# A nanobody against TusB, side chain by side chain

Our target is the bacterial sulfurtransferase complex subunit TusB: MLHIVKKSPYESSALNNAINYIRQGDIMLLTEDGVYAAKKGGKFSNLINEVLQKNHVYCLLADAKARGILESEVIENVKLLDYNGFVEKVVEHNPMTWA

Our starting nanobody, numbered sequentially along the chain: QVQLQESGGGLVQAGGSLRLSCAASGNVDSINAMGWYRQAPGKERELVASIIKSGGTNYADSVKGRFTISRDNAKNTVYLQMNSLKPEDTAVYYCAASHAYWEDPARIREEDYDYWGQGTQVTVSS

The two are predicted to dock like this:
């Protein structure tokens, strides 16, 4: 299962809801305002680090760039995806969106 | 999906050269990074070299100045030119590929690679 989180963790429970459903072998993708959860030293970095212990976490490159988030500012072990990489993850996993 | 096929391994005398090739097939546009790893018997697999789509490269200290990673975008193939080979270079060499985007290839970890080839044996005799 691919869990796509689109809403900011500062404005929505989308991240927490996705975490409650995520299972071993699932992956998480932060998109749109959800990319704010991936920022180093942020309020949600401990939650993201807990997810990373069991699951791969990705962040959409275009959405991070649009919000001024540099690669160096992303939580360690969260990986960036461009559009082609995103499409490949959708092909490999069944997507579920959390808004 | 991506498939990787290594070739070019073999037996060579110390001081000699080999060129490894790794041909990628399938959805190759999704590949942002590729690398070479090696594993000698009884040892952990270790990085040899990596290359990202923009052309940036990274090398293990043990191979710097002797090995060169390069790619041919038209053929979707990555090469490892190995010069001045030593017996300690004897290993199975694996090609790997990642969907993830990187600006600095030195930040790529072994666990960040999504696809692995079957490996090709390189044996350097003294």
């Amino acid at each position: 299962m691919l869990h796509i989180v689109k809403k900011s963790p500062y404005e929505s429970s989308a991240l927490n809801n996705a975490i409650n459903y995520i299972r071993q072998g699932d992956i998480m993708l932060l998109t749109e305002d959800g990319v704010y959860a991936a920022k180093k030293g942020g309020k949600f970095s401990n939650l993201i680090n807990e997810v990373l212990q069991k699951n791969h976490v990705y962040c959409l490159l275009a959405d991070a760039k649009a919000r001024g988030i540099l690669e160096s500012e992303v939580i360690e072990n969260v990986k960036l995806l461009d559009y082609n990489g995103f499409v490949e993850k959708v092909v490999e996993h069944n997507p579920m969106t959390w808004a | 999906q991506v498939q990787l096929q290594e070739s070019g391994g073999g037996l060579v005398q110390a001081g000699g050269s080999l060129r490894l090739s790794c041909a990628a097939s399938g959805n190759v546009d999704s590949i942002n990074a590729m690398g070479w790893y090696r594993q000698a018997p009884g040892k952990e697999r270790e990085l040899v070299a990596s290359i990202i789509k923009s052309g940036g490269t990274n090398y293990a200290d043990s191979v710097k100045g002797r090995f060169t990673i390069s790619r041919d975008n038209a053929k979707n193939t990555v090469y490892l030119q190995m010069n001045s080979l030593k017996p300690e270079d004897t290993a199975v060499y694996y090609c790997a590929a990642s969907h993830a985007y990187w600006e600095d290839p030195a930040r790529i970890r072994e666990e960040d690679y999504d696809y692995w080839g079957q490996g090709t044996q390189v044996t350097v005799s003294s």

Every structure and binding verdict here comes from computation, not from experiment.

## CDR3 along the target's strand and loop

We begin by altering the binder with Y101->V, and its predicted grip tightens. The CDR3 tyrosine rests against target L61 and L80, and its backbone hydrogen-bonds to that of L80. Valine keeps the bond but leans on target D82 instead. Its branched side chain favors an extended backbone, which may suit pairing with a strand. This candidate becomes the reference, our best design so far and the base for further replacements.

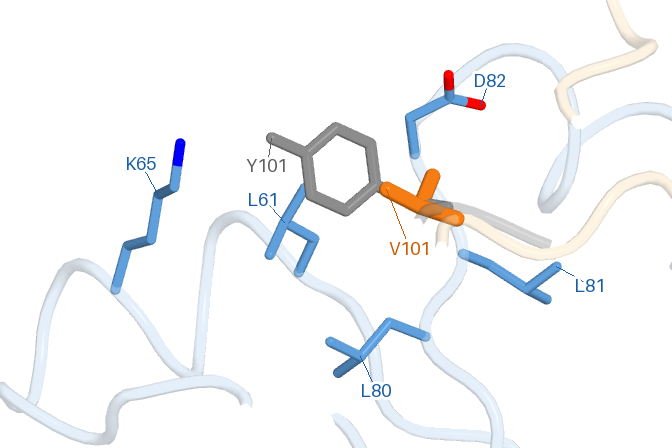
Y101->V beside target L61, L80 and D82, with the old side chain gray, the new one orange and target residues blue. Dashes in these pictures mark polar contacts in a single prediction; the description keeps to bonds found in a majority of the models.

Basically, R109->K pushes predicted binding downward. Lysine keeps the hydrogen bond to target N77 and even adds a salt bridge to target E76, but it loses arginine's close fit against N77. Perhaps that broad, flat tip matters more than an exposed charge pair. We keep arginine.

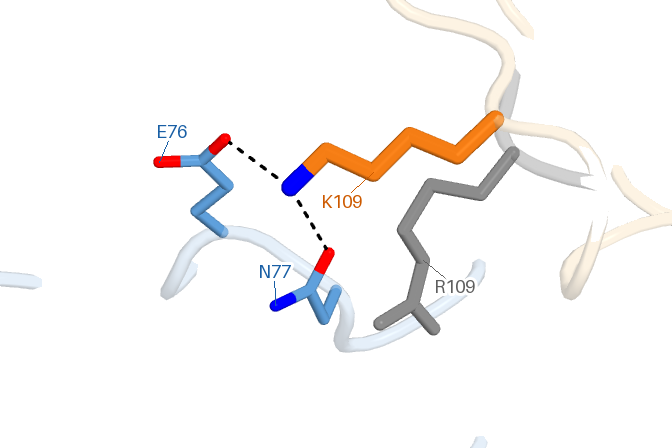
R109->K beside target E76 and N77.

As long as H99->N, W102->Y and E111->D are included, the binder is expected to outbind the reference. Histidine lies against G85 and E88 on a target helix, whereas asparagine nestles against target K89 and hydrogen-bonds to it. Binder Y102 eases away from target K79, D111 stays peripheral, and binder D114 gains a hydrogen bond to target Y58. We cannot divide the credit, and all three enter the reference.

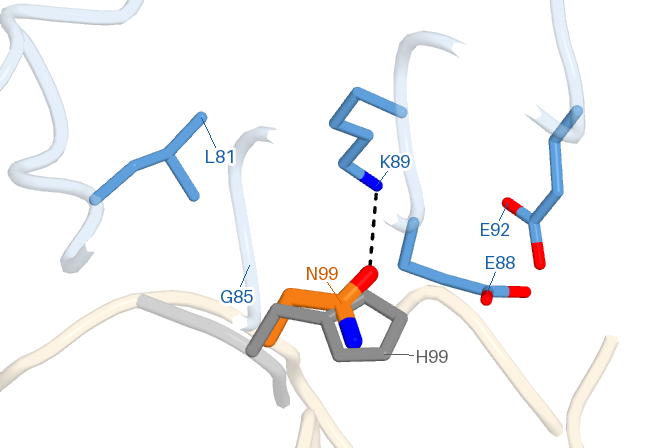
H99->N beside target G85, E88 and K89.

With R107->N and R109->Q installed, the model gives us an inferior binder. Neither residue at binder position 107 has a lasting contact here. At 109, glutamine only grazes target N77, giving up arginine's hydrogen bond and snug fit. That is the likelier cause, though the changes come together. The reference stands.

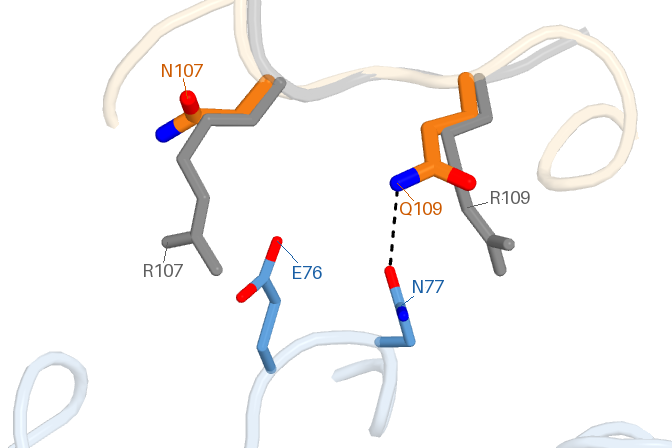
R107->N and R109->Q near target E76 and N77.

## CDR1 and the flanks of CDR3

Relative to the reference, A33->V makes the predicted interaction much weaker. No reliable bound arrangement emerges, yet this CDR1 alanine has no stable contact with the target, so contacts cannot explain it. Extra bulk may disturb the binder's own loops. Alanine stays.

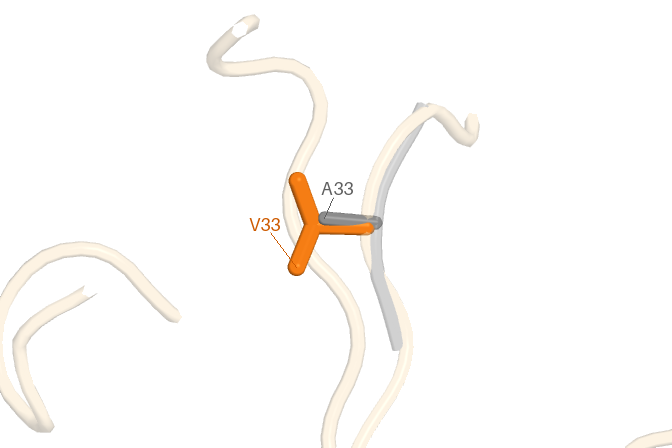
A33->V laid onto the earlier design's pose, with no target residue close enough to draw.

What Y102->R, D111->Y and D112->K produce is far weaker predicted binding. The model cannot place this candidate with confidence. In the reference, all three positions lie near target K79, with binder D112 right against it. Removing two acids and adding two bases beside a lysine plausibly causes repulsion. We drop all three.

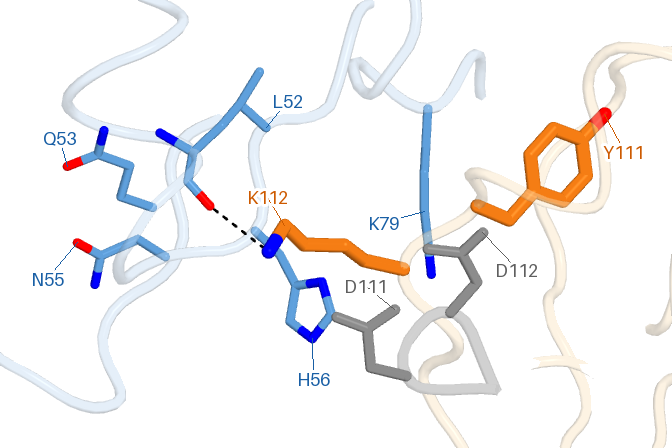
D111->Y and D112->K near target H56 and K79.

Now we alter the binder with S98->G, and its modelled grip loosens sharply. The serine has no persistent target contact, and the candidate has no trustworthy placement, so contacts offer no answer. Glycine might make the base of CDR3 too flexible. We retain serine.

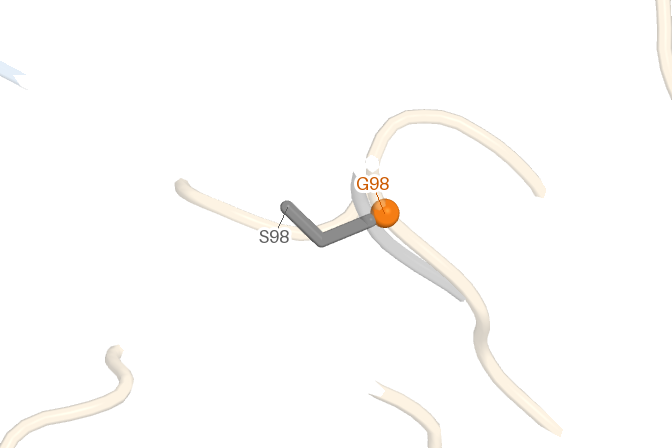
S98->G laid onto the earlier design's pose, with no target residue near enough to show.

Taken together, N32->P, R109->H and D112->G push predicted binding steeply downward. We get no dependable complex to inspect. In the reference, binder N32 hydrogen-bonds to target D82, R109 holds target N77, and D112 sits against target K79. Proline cannot donate that bond, histidine has less reach, and glycine has no side chain. Any could be responsible, and none is kept.

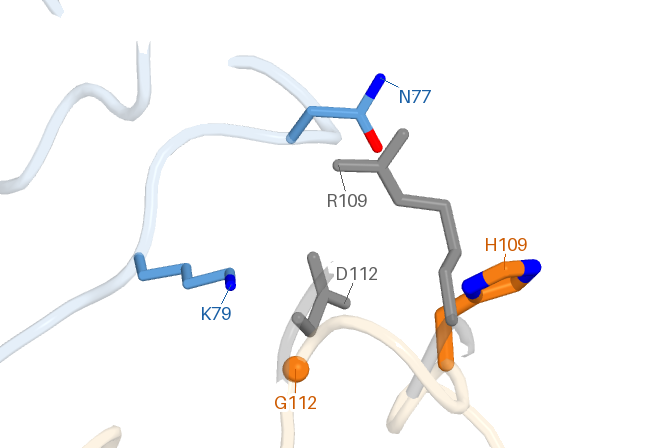
R109->H and D112->G beside target N77 and K79.

As long as D29->N and E103->Y are included, the binder should, by prediction, outbind the reference. Binder E103 sits against target E71, acid beside acid. Tyrosine keeps the contact without the repulsion, a plausible source of the gain. But CDR1 position 29, which only brushes target N84, also sheds a negative charge and may contribute. Although binder D114 loses its bond to target Y58, this is our new reference.

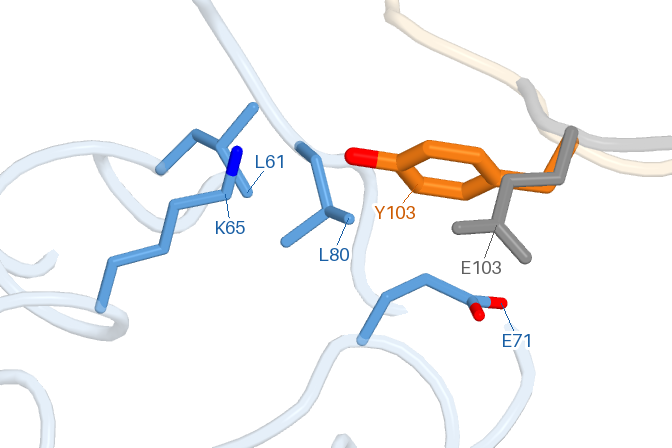
E103->Y among target L61, K65, E71 and L80.

## The center of CDR3 and the neighboring helix

With V101->L, R109->K and Y115->F installed, we have a far inferior binder in the prediction. Leucine actually touches more, adding target L61 and L81, and binder N99 reaches target E88. Lysine trades close contact with target N77 for a hydrogen bond. Phenylalanine lies against target E88 and E92 but lacks the hydroxyl that bonds to E92. So more contact need not help, though we cannot single out a cause. The reference is unchanged.

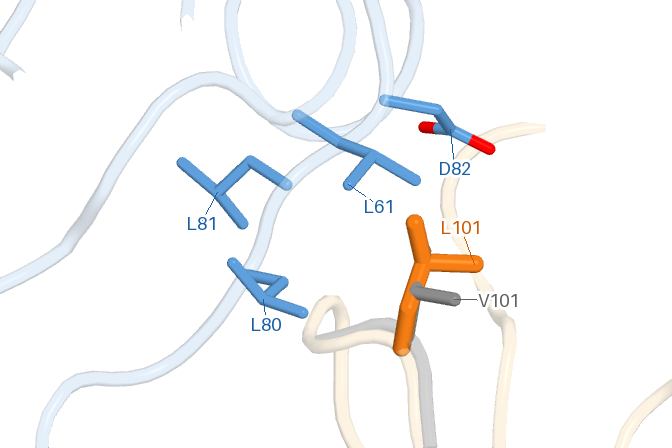
V101->L beside target L61, L80, L81 and D82.

Against the reference, A100->E makes the computed interaction much weaker. You might expect an acid to suit target K79, which the alanine touches. But glutamate lies against K79 and target Y58 without forming a salt bridge. Meanwhile binder D112 loses its contact with K79, and binder R109 ends up near that like charge. The longer side chain seems to crowd its neighbors, so we keep alanine.

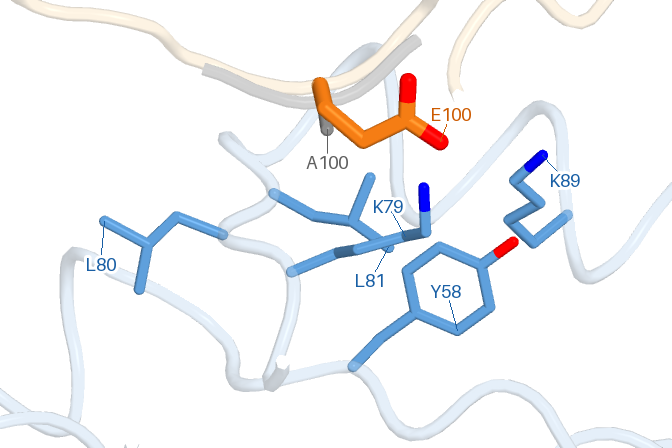
A100->E beside target Y58, K79 and K89.

What N99->H, V101->Y and Y103->E produce is much weaker modelled binding. All three restore starting residues. Histidine touches target E88 and K89 without asparagine's hydrogen bond, and tyrosine swaps target D82 for L61. Glutamate gains a backbone-mediated hydrogen bond with target E71 but brings back the like charges. Binder Y115 also fits less closely against target E92. We discard the set.

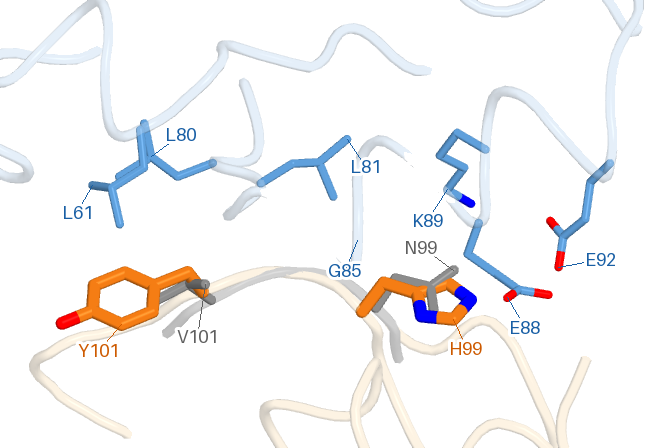
N99->H and V101->Y near target L61, L80, E88 and K89.

We alter the binder with A100->F and Y115->H, and its predicted grip loosens greatly. No convincing complex forms in the model. A ring may not fit where alanine meets target K79, and histidine may fall short of tyrosine's hydrogen bond to target E92. Neither goes forward.

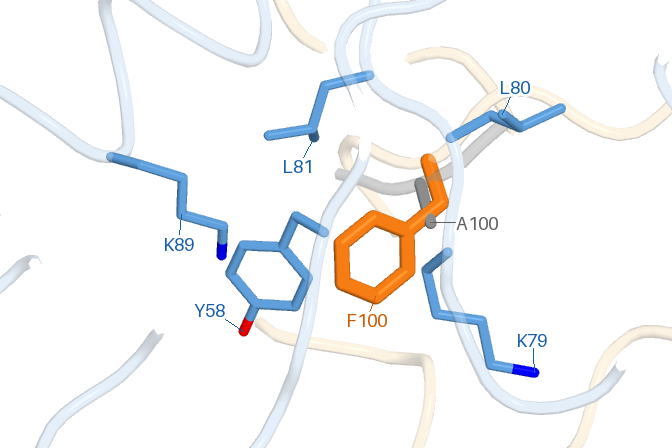
A100->F near target Y58, K79 and L81.

Basically, N99->T sends predicted binding down. Threonine only skims target L81, G85, E88 and K89, and the hydrogen bond to K89 disappears. Binder V101 picks up target L61 and binder Y115 bonds to target E88, apparently without making up the loss. This lone replacement suggests that asparagine's reach matters, and asparagine stays.

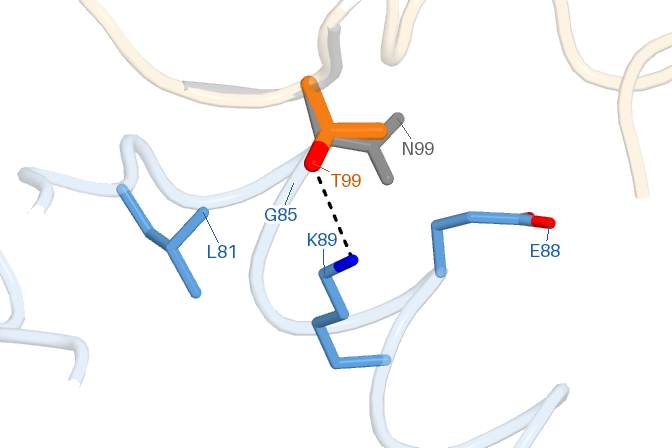
N99->T beside target L81, G85, E88 and K89.

As long as V101->Y, R107->N and D111->S are included, the binder is expected to underperform the reference. Binder positions 107 and 111 hardly meet the target before or after. Tyrosine again exchanges target D82 for L61, while binder Y103 gains contact with target L80. Our first candidate makes position 101 the natural suspect. We stay with the reference.

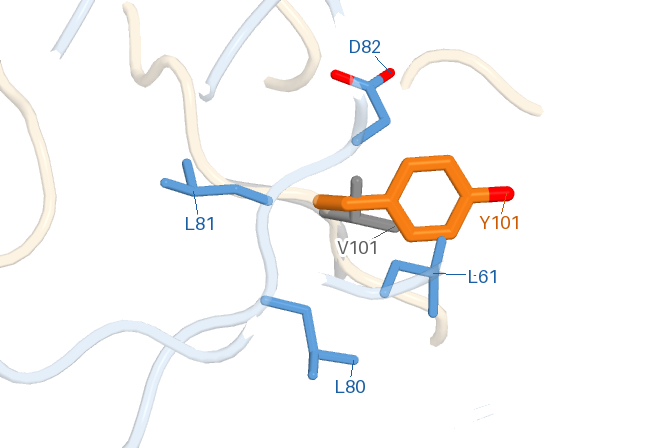
V101->Y beside target L61, L80 and D82.

With V101->A installed, the binder is predicted to be far inferior. The backbone bond to target L80 survives, but valine's side-chain contacts with L80 and target D82 vanish. Smaller, then, is not enough: the site seems to need a compact side chain that still fills it. Valine remains.

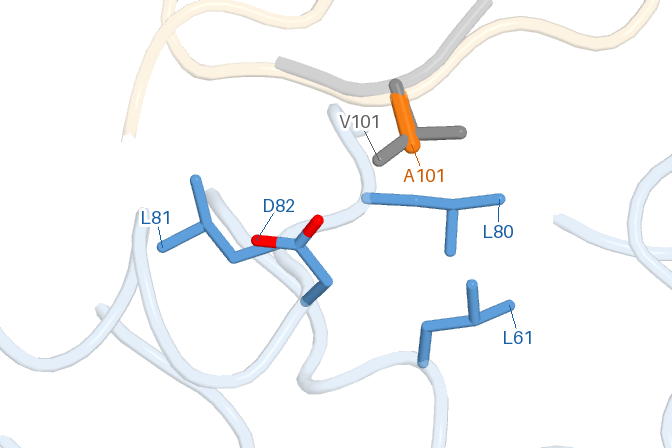
V101->A beside target L80, L81 and D82.

Relative to the reference, N27->D, A100->L and D114->F make the predicted interaction far weaker. The model finds no secure placement, so we reason from the reference. Aspartate would put an acid where binder N27 hydrogen-bonds to target E88, leucine would add bulk by target K79, and phenylalanine cannot keep the salt bridge to target K89. All three are set aside.

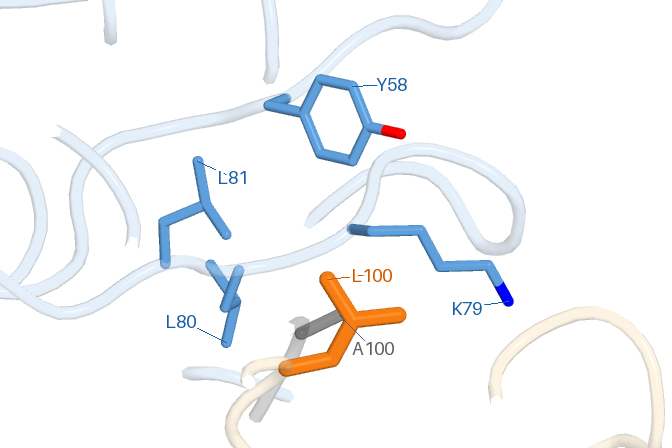
A100->L near target Y58, K79 and L81.

## The whole interface

Our best design carries D29->N, H99->N, Y101->V, W102->Y, E103->Y and E111->D. It is predicted to bind far better than the starting nanobody, with a confidently modelled interface.

Here is its sequence: QVQLQESGGGLVQAGGSLRLSCAASGNVNSINAMGWYRQAPGKERELVASIIKSGGTNYADSVKGRFTISRDNAKNTVYLQMNSLKPEDTAVYYCAASNAVYYDPARIREDDYDYWGQGTQVTVSS

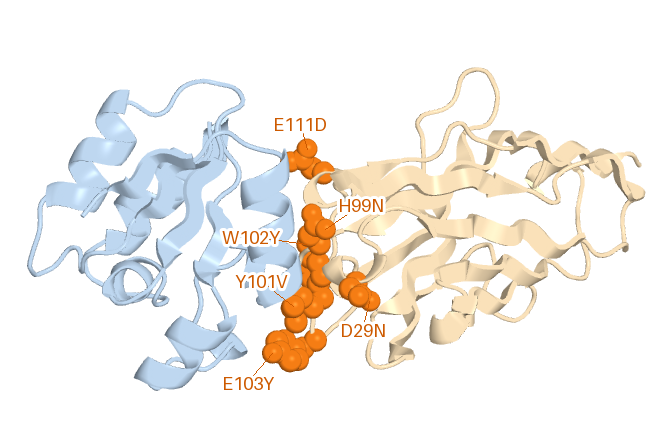
The final complex, with the target pale blue, the binder pale orange and side chains that differ from the start as orange spheres.

So what does TusB want? The predictions favor a CDR3 that pairs its backbone with target L80, using valine at binder position 101 and a small alanine at 100 beside target K79. They favor asparagine at 99 to bond with target K89, arginine at 109 against target N77 and, on evidence from combined replacements, neutral tyrosine at 103 beside target E71.

Around that center, the favored design keeps binder D112 and D114 facing target K79 and K89. Binder N27, N32 and Y115 hydrogen-bond to target E88, D82 and E92, respectively. None of these five is tested alone, so their individual worth is less certain.

The predictions argue against bulk at binder position 100, a much larger or smaller side chain at 101, and like charges facing across the interface. They also favor leaving binder A33 and S98 in place, since even residues with no lasting target contact may hold the binding loops in shape.